Mutating a minibinder against a Stutzerimonas stutzeri ATPase

The target is an ATPase from Stutzerimonas stutzeri, possibly just one domain of it.

Target sequence: MKIERFEDLIDWTRDTHRELSRCLRRSALRHEEQRAQWLLAYLADHEKALTSTIERVERHADPKALHTWVYDYVARNPVIRSQPCAMPYATMSVEEISRELFTIHNQVMDLYRSLARRAEIDGARELASDLLALESHETMRLAVQFNRVNEV

Starting binder sequence: MSLKEIKKELLEKLEELLKKYDKEYSIYPVVFDNNGEVKYNVAVEEKESGEGMLARGSDVDSMVDAFREMLEKGLMGSVYFVN

The predicted pose of the binder on its target:
């Protein structure tokens, strides 16, 4: 996995959410607890929709922003080396699933927040801010849904 | 303090803050322990519009301060980070 330019980071983000969607779906089919099944299915759909939105953002992004060098900003972040589907979601509790999903999303948000703060080129700063806003809005949706699951 | 007690204190303080405003809100706290660090992801949503705010943080008081700031600045419909 090589992330040198902003477009590589966005590709990684897209692929991370895509792979997460796939493994959450498989785990929903295997999980024995009904509340966890519903949560995992919701999360799979959520991650899939987020994948599509990121693809759209990248498709319309400023080429100067996409070609911006970001290696120095991201190379030390441990989330880049994480494996999104390493967790055994099919046997995890609702609480454990929630912790992992918020941890992943928080790490992605921190990455784009760092880039938005440090980017010197206006187009790159704006793109990083847009991606941060996107991830943050979707994390708000996750907070709502996790609370709804705990109500049931 | 347990996670349950933290959520209760957070809800009580946020409800007190939100009473100052002429709108109805829903509060959606997610509080979890990540390797000994307590993490907060809290959403507040205005019931009529469905617009909301998200804050992240590491303690109750900073979370309340973040929502106070967002409300004072009229940032509903935006996302705000505390950390």

Every structure and binding outcome here is computed from models, not measured.

How does G52N+N83M in the binder affect the predicted favourability of binding? It falls sharply. G52, on the binder's third strand, and N83, at its C-terminus, only graze target M140 and R113 respectively, yet the mutant cannot be placed reliably on the target. Such faint contacts do not explain the loss, and either mutation could be responsible. The starting binder remains the working design.

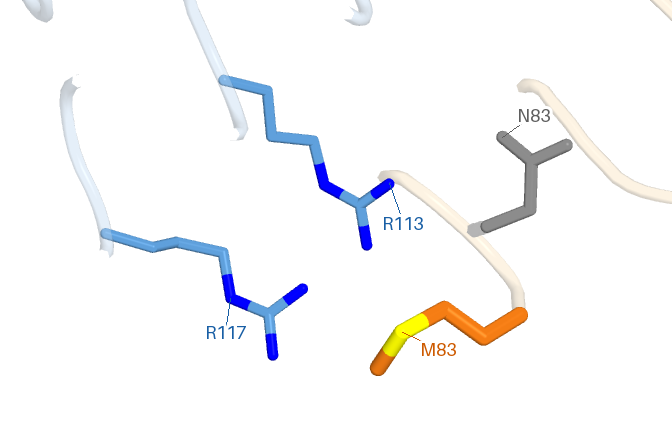
N83M near target R113 and R117, with the old side chain in gray, the new one in orange and target residues in blue. In every panel, a dashed line is a polar contact in that particular model; the text counts only contacts that most of the models share.

Would R56Y leave the binder binding any differently from the working design? Yes, more strongly, the model predicts. On the third strand, R56 lies against target N106 and M109, with a hydrogen bond to N106 and a salt bridge to D110. Tyrosine gives up both bonds but rests against all three residues and hydrogen-bonds to D110. A rigid ring with a polar tip may suit this partly greasy patch better than a flexible, charged chain. R56Y joins the working design.

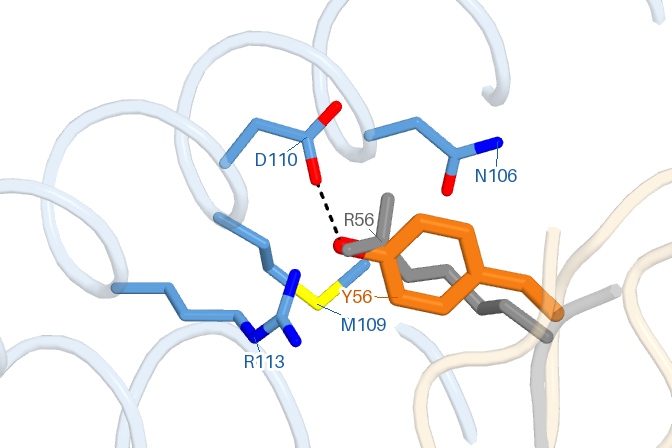
R56Y beside target N106, M109, D110 and R113.

Were the binder to carry F32D, how would it fare? Likely far worse than the working design. F32, on the first strand, presses against target R99 and F102, whereas with aspartate no dependable binding arrangement emerges. A possible attraction to R99 apparently cannot replace the ring's broad nonpolar surface.

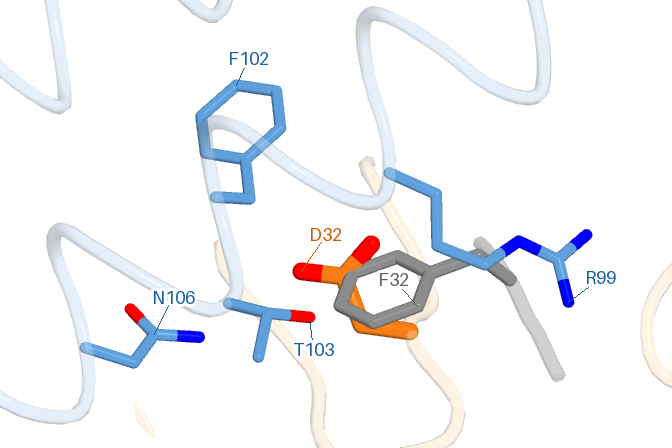
F32D with target R99, F102, T103 and N106.

What does F32S do to the computed favourability of binding? It lowers it greatly. Serine loses the contact with target F102 and only brushes R99 and N106, and the binder shifts position. Since serine is uncharged, missing bulk is the likelier common cause for both mutants at this position.

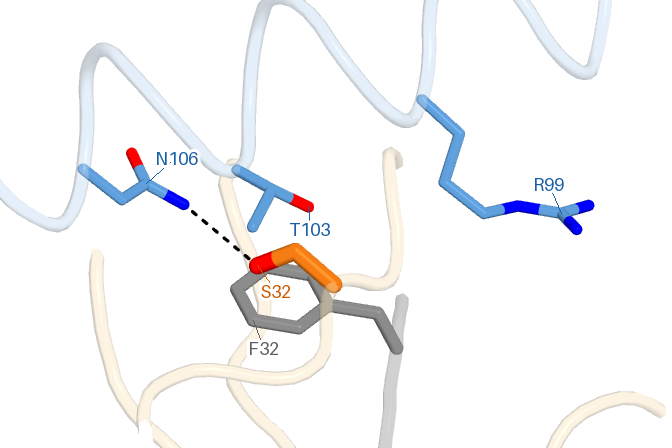
F32S with target R99, T103 and N106, the old binder overlaid on the new pose.

Would A43F change how the binder binds? Yes, it is predicted to bind more weakly. A43, on the second strand, sits against target M140. Phenylalanine keeps that contact and reaches target V144, while binder Y28 gains a contact with target A143. The added contacts do not explain the decline, though the ring may crowd a spot that alanine already fills.

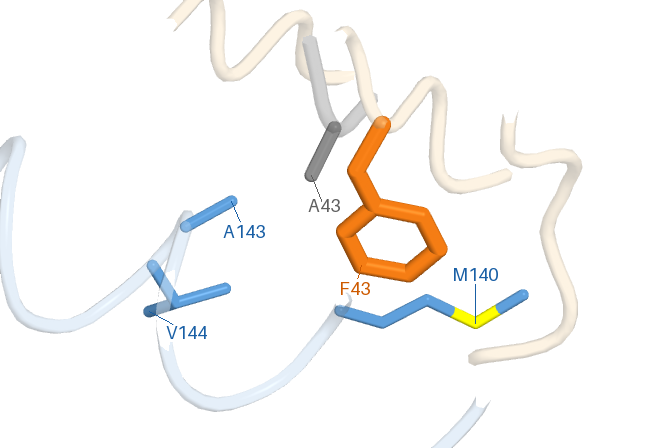
A43F next to target M140, A143 and V144.

How would a binder carrying N41L+F81Y fare against the target? Likely much worse than the working design. N41, on the second strand, touches target F102 and hydrogen-bonds to N106, while F81, on the fourth, leans on target R113 and L132. The mutant finds no convincing pose. Leucine cannot make that hydrogen bond, and tyrosine adds a hydroxyl to accommodate, but their effects cannot be separated.

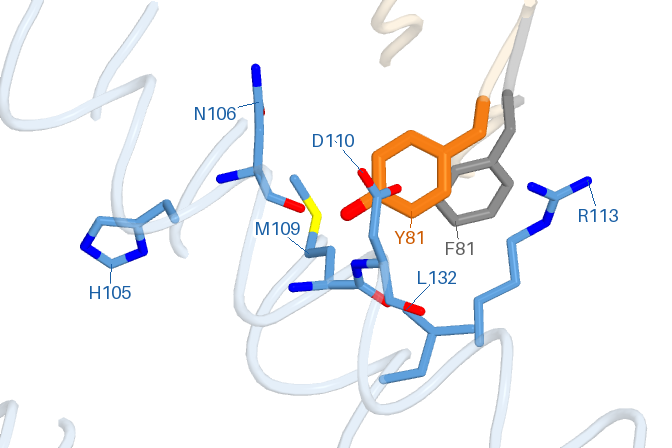
F81Y with target H105, N106, M109, D110, R113 and L132, the mutant overlaid on the earlier design's pose.

How is the predicted favourability of binding affected by P29R+N34K? It drops steeply. On the first strand, P29 makes a backbone hydrogen bond to target N147, and N34 just skims target T103. The mutant's placement becomes uncertain. Losing proline's rigidity or adding two positive charges could each play a part.

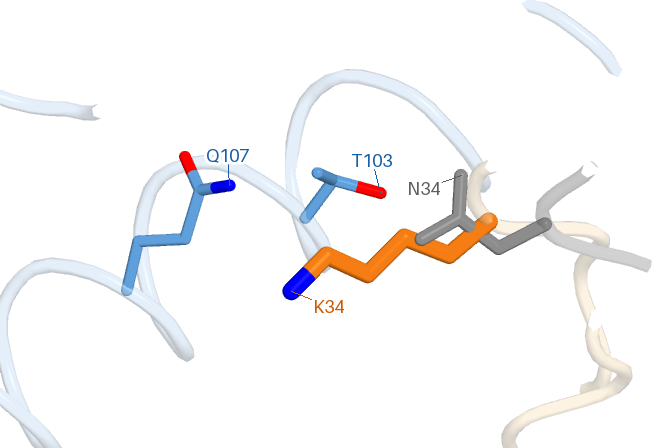
N34K near target T103 and Q107, the mutant overlaid on the earlier design's pose.

Would Y28H+F32L make any difference to binding? Yes, it is expected to be far weaker. Histidine keeps the contacts that Y28, on the first strand, makes with target V144 and N147, and it also touches A143. Leucine still meets target R99 and F102. However, binder P29 loses its backbone hydrogen bond to N147, so the smaller side chains may seat this strand less well. Neither mutation can be singled out.

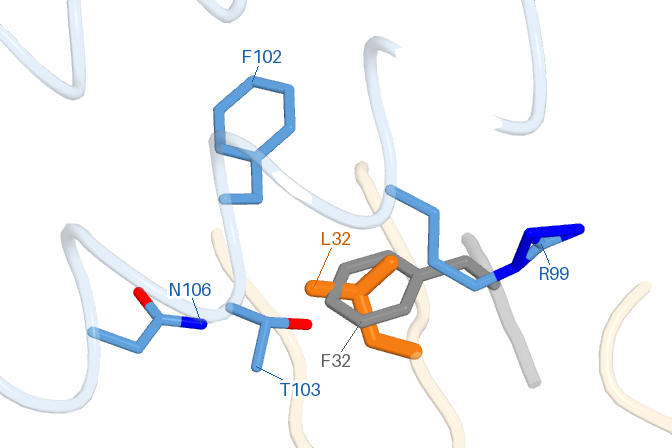
F32L with target R99, F102, T103 and N106.

Were the binder to carry M53L, how would it compare with the working design? Likely on par. Methionine and leucine at this third-strand position both make only glancing contact with target M140, so the exchange of nonpolar side chains seems to matter little. The working design keeps M53.

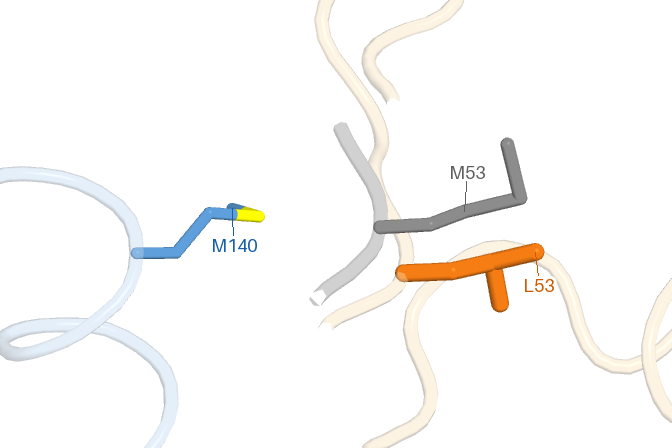
M53L near target M140.

What happens to the modelled favourability of binding with V30F? It goes down a long way. V30, on the first strand, nestles among target F102, A143 and F146. Phenylalanine keeps F102 and F146 but trades A143 for S98 and R99. This suggests that the ring is too large for valine's niche and has to point elsewhere.

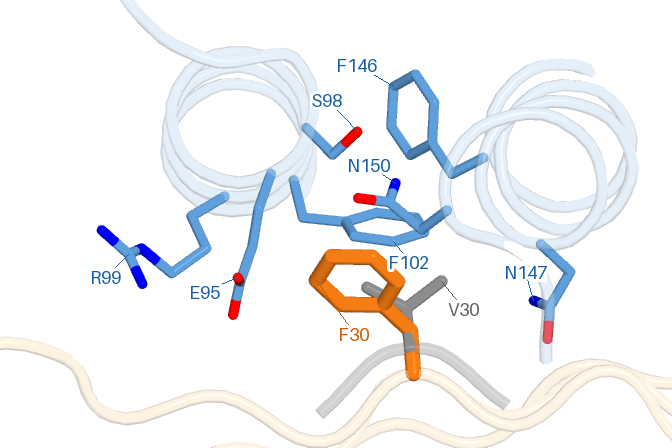
V30F among target E95, S98, R99, F102, F146, N147 and N150.

Would N41D alter the binder's hold on the target? Yes, the predicted hold is much weaker. Asparagine's contact with target F102 and hydrogen bond to N106 give way to a complex that cannot be modelled with confidence. Aspartate is almost the same shape, but it is charged and cannot donate a hydrogen bond. The site probably favours a neutral amide, which the earlier leucine also lacks.

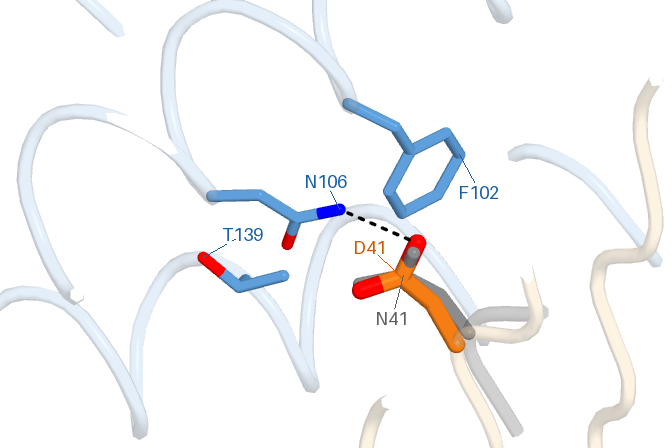
N41D with target F102, N106 and T139.

How would the binder fare with Y40M? Likely better than the working design. Neither tyrosine nor methionine at this second-strand position keeps up any contact with the target, so contacts do not explain the gain. An effect on the binder's own fold is one possibility. Y40M is carried forward alongside R56Y.

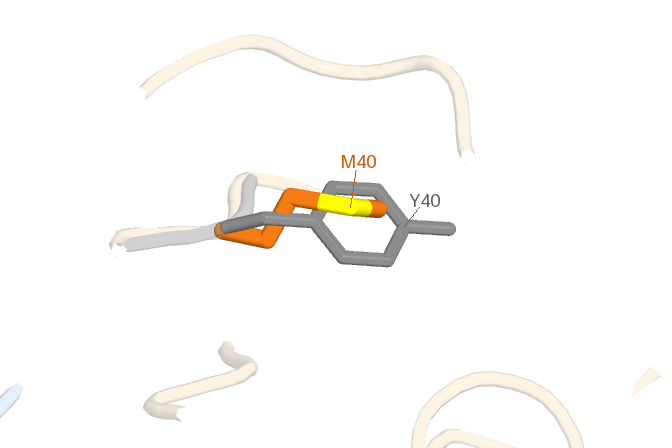
Y40M, with no target residue close enough to be drawn.

How does Y56F+F81L affect the computed favourability of binding? It falls heavily. F56 still lies against target N106, M109 and D110, but without a hydroxyl it loses the hydrogen bond to D110. L81 keeps F81's contact with target R113 and adds a backbone hydrogen bond to it, yet no longer reaches M109 or L132. Either loss could account for the result.

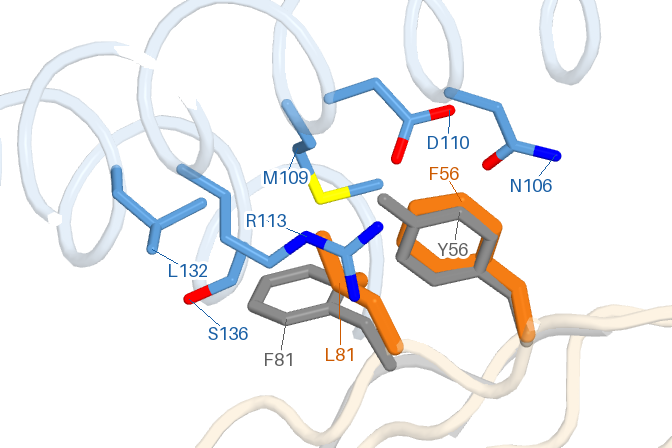
Y56F+F81L with target N106, M109, D110, R113, L132 and S136.

Would Y28V+Y56S leave binding any different? Yes, far weaker in the prediction. Y28 covers target A143, V144 and N147, while Y56 covers N106, M109 and D110 and hydrogen-bonds to the last. With both rings gone, the binder has no well-defined position. Valine and serine are probably too short to span these patches, though the share of each is unknown.

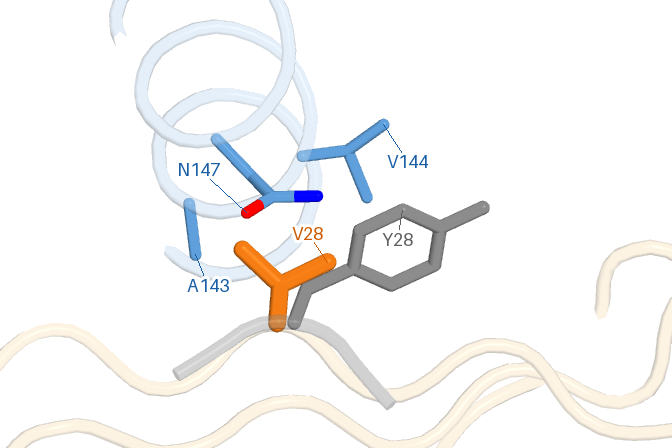
Y28V beside target A143, V144 and N147.

Were the binder to carry L54A, how would it do? Likely far worse than the working design. From the third strand, L54 reaches target M109, S136, T139 and M140. Alanine yields no trustworthy pose, presumably because its methyl group leaves a hollow in the middle of the interface.

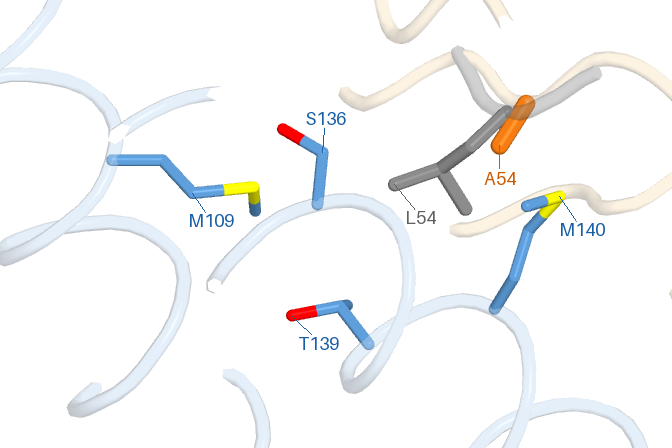
L54A with target M109, S136, T139 and M140, the mutant overlaid on the earlier design's pose.

How does the predicted favourability of binding respond to P29S? It drops markedly, and the model no longer settles on a bound arrangement. P29's hydrogen bond to target N147 uses the backbone, which serine could also offer. Proline's ring may therefore matter by holding the strand in shape, which would also fit the result for P29R+N34K.

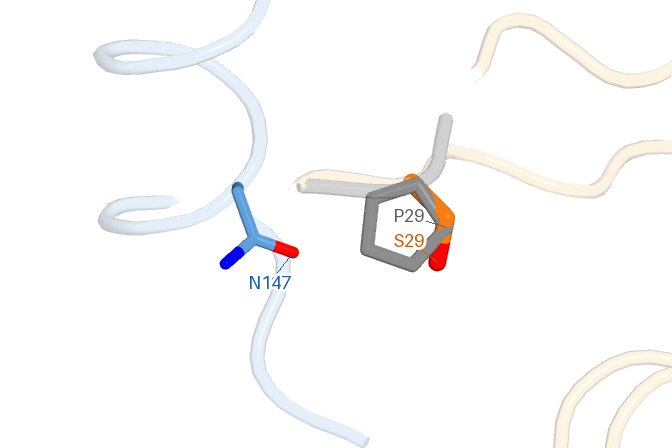
P29S next to target N147.

Would K20E+N83T leave the binder binding any differently? Yes, more strongly, according to the model. Position 20, in the binder's first helix, makes no lasting target contact as lysine or glutamate, and T83 loses N83's faint touch on target R113. Contacts do not explain the gain. The more negative overall charge might contribute, but neither mutation is tested alone. Both enter the working design.

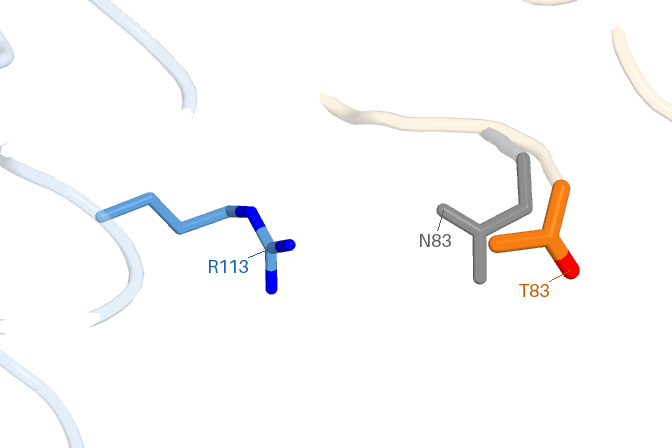
N83T near target R113.

The best design overall carries K20E+Y40M+R56Y+N83T. It is predicted to bind far better than the starting binder, and its interface is modelled with confidence.

Final binder sequence: MSLKEIKKELLEKLEELLKEYDKEYSIYPVVFDNNGEVKMNVAVEEKESGEGMLAYGSDVDSMVDAFREMLEKGLMGSVYFVT

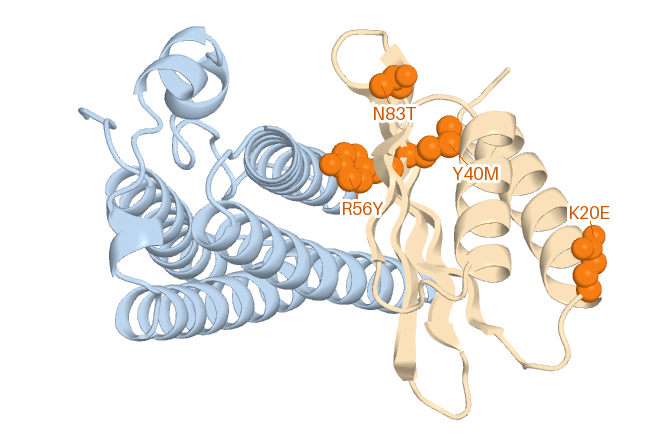
The whole final complex, with the target in pale blue, the binder in pale orange and side chains that differ from the start as orange spheres.

What does this target want from a binder? The predictions favour a sheet laid across its helices, with nonpolar side chains matched in size to each site. These are a large ring at binder position 32 against target R99 and F102, a compact valine at 30 among F102, A143 and F146, alanine at 43 against M140, and leucine at 54 between M109 and M140.

For polar contacts, they favour a neutral asparagine at binder position 41 for target N106, tyrosine at 56 for D110, and proline at 29, whose backbone meets N147. Binder Y28 and F81 seem worth keeping, although they change only in double mutants, and V79, against target S136, is untested. Positions with little or no target contact, such as 40, can also improve predicted binding. The predictions argue against shrinking 32 or 54, putting large rings at 30 or 43, placing aspartate at 32 or 41, and giving up the proline at 29.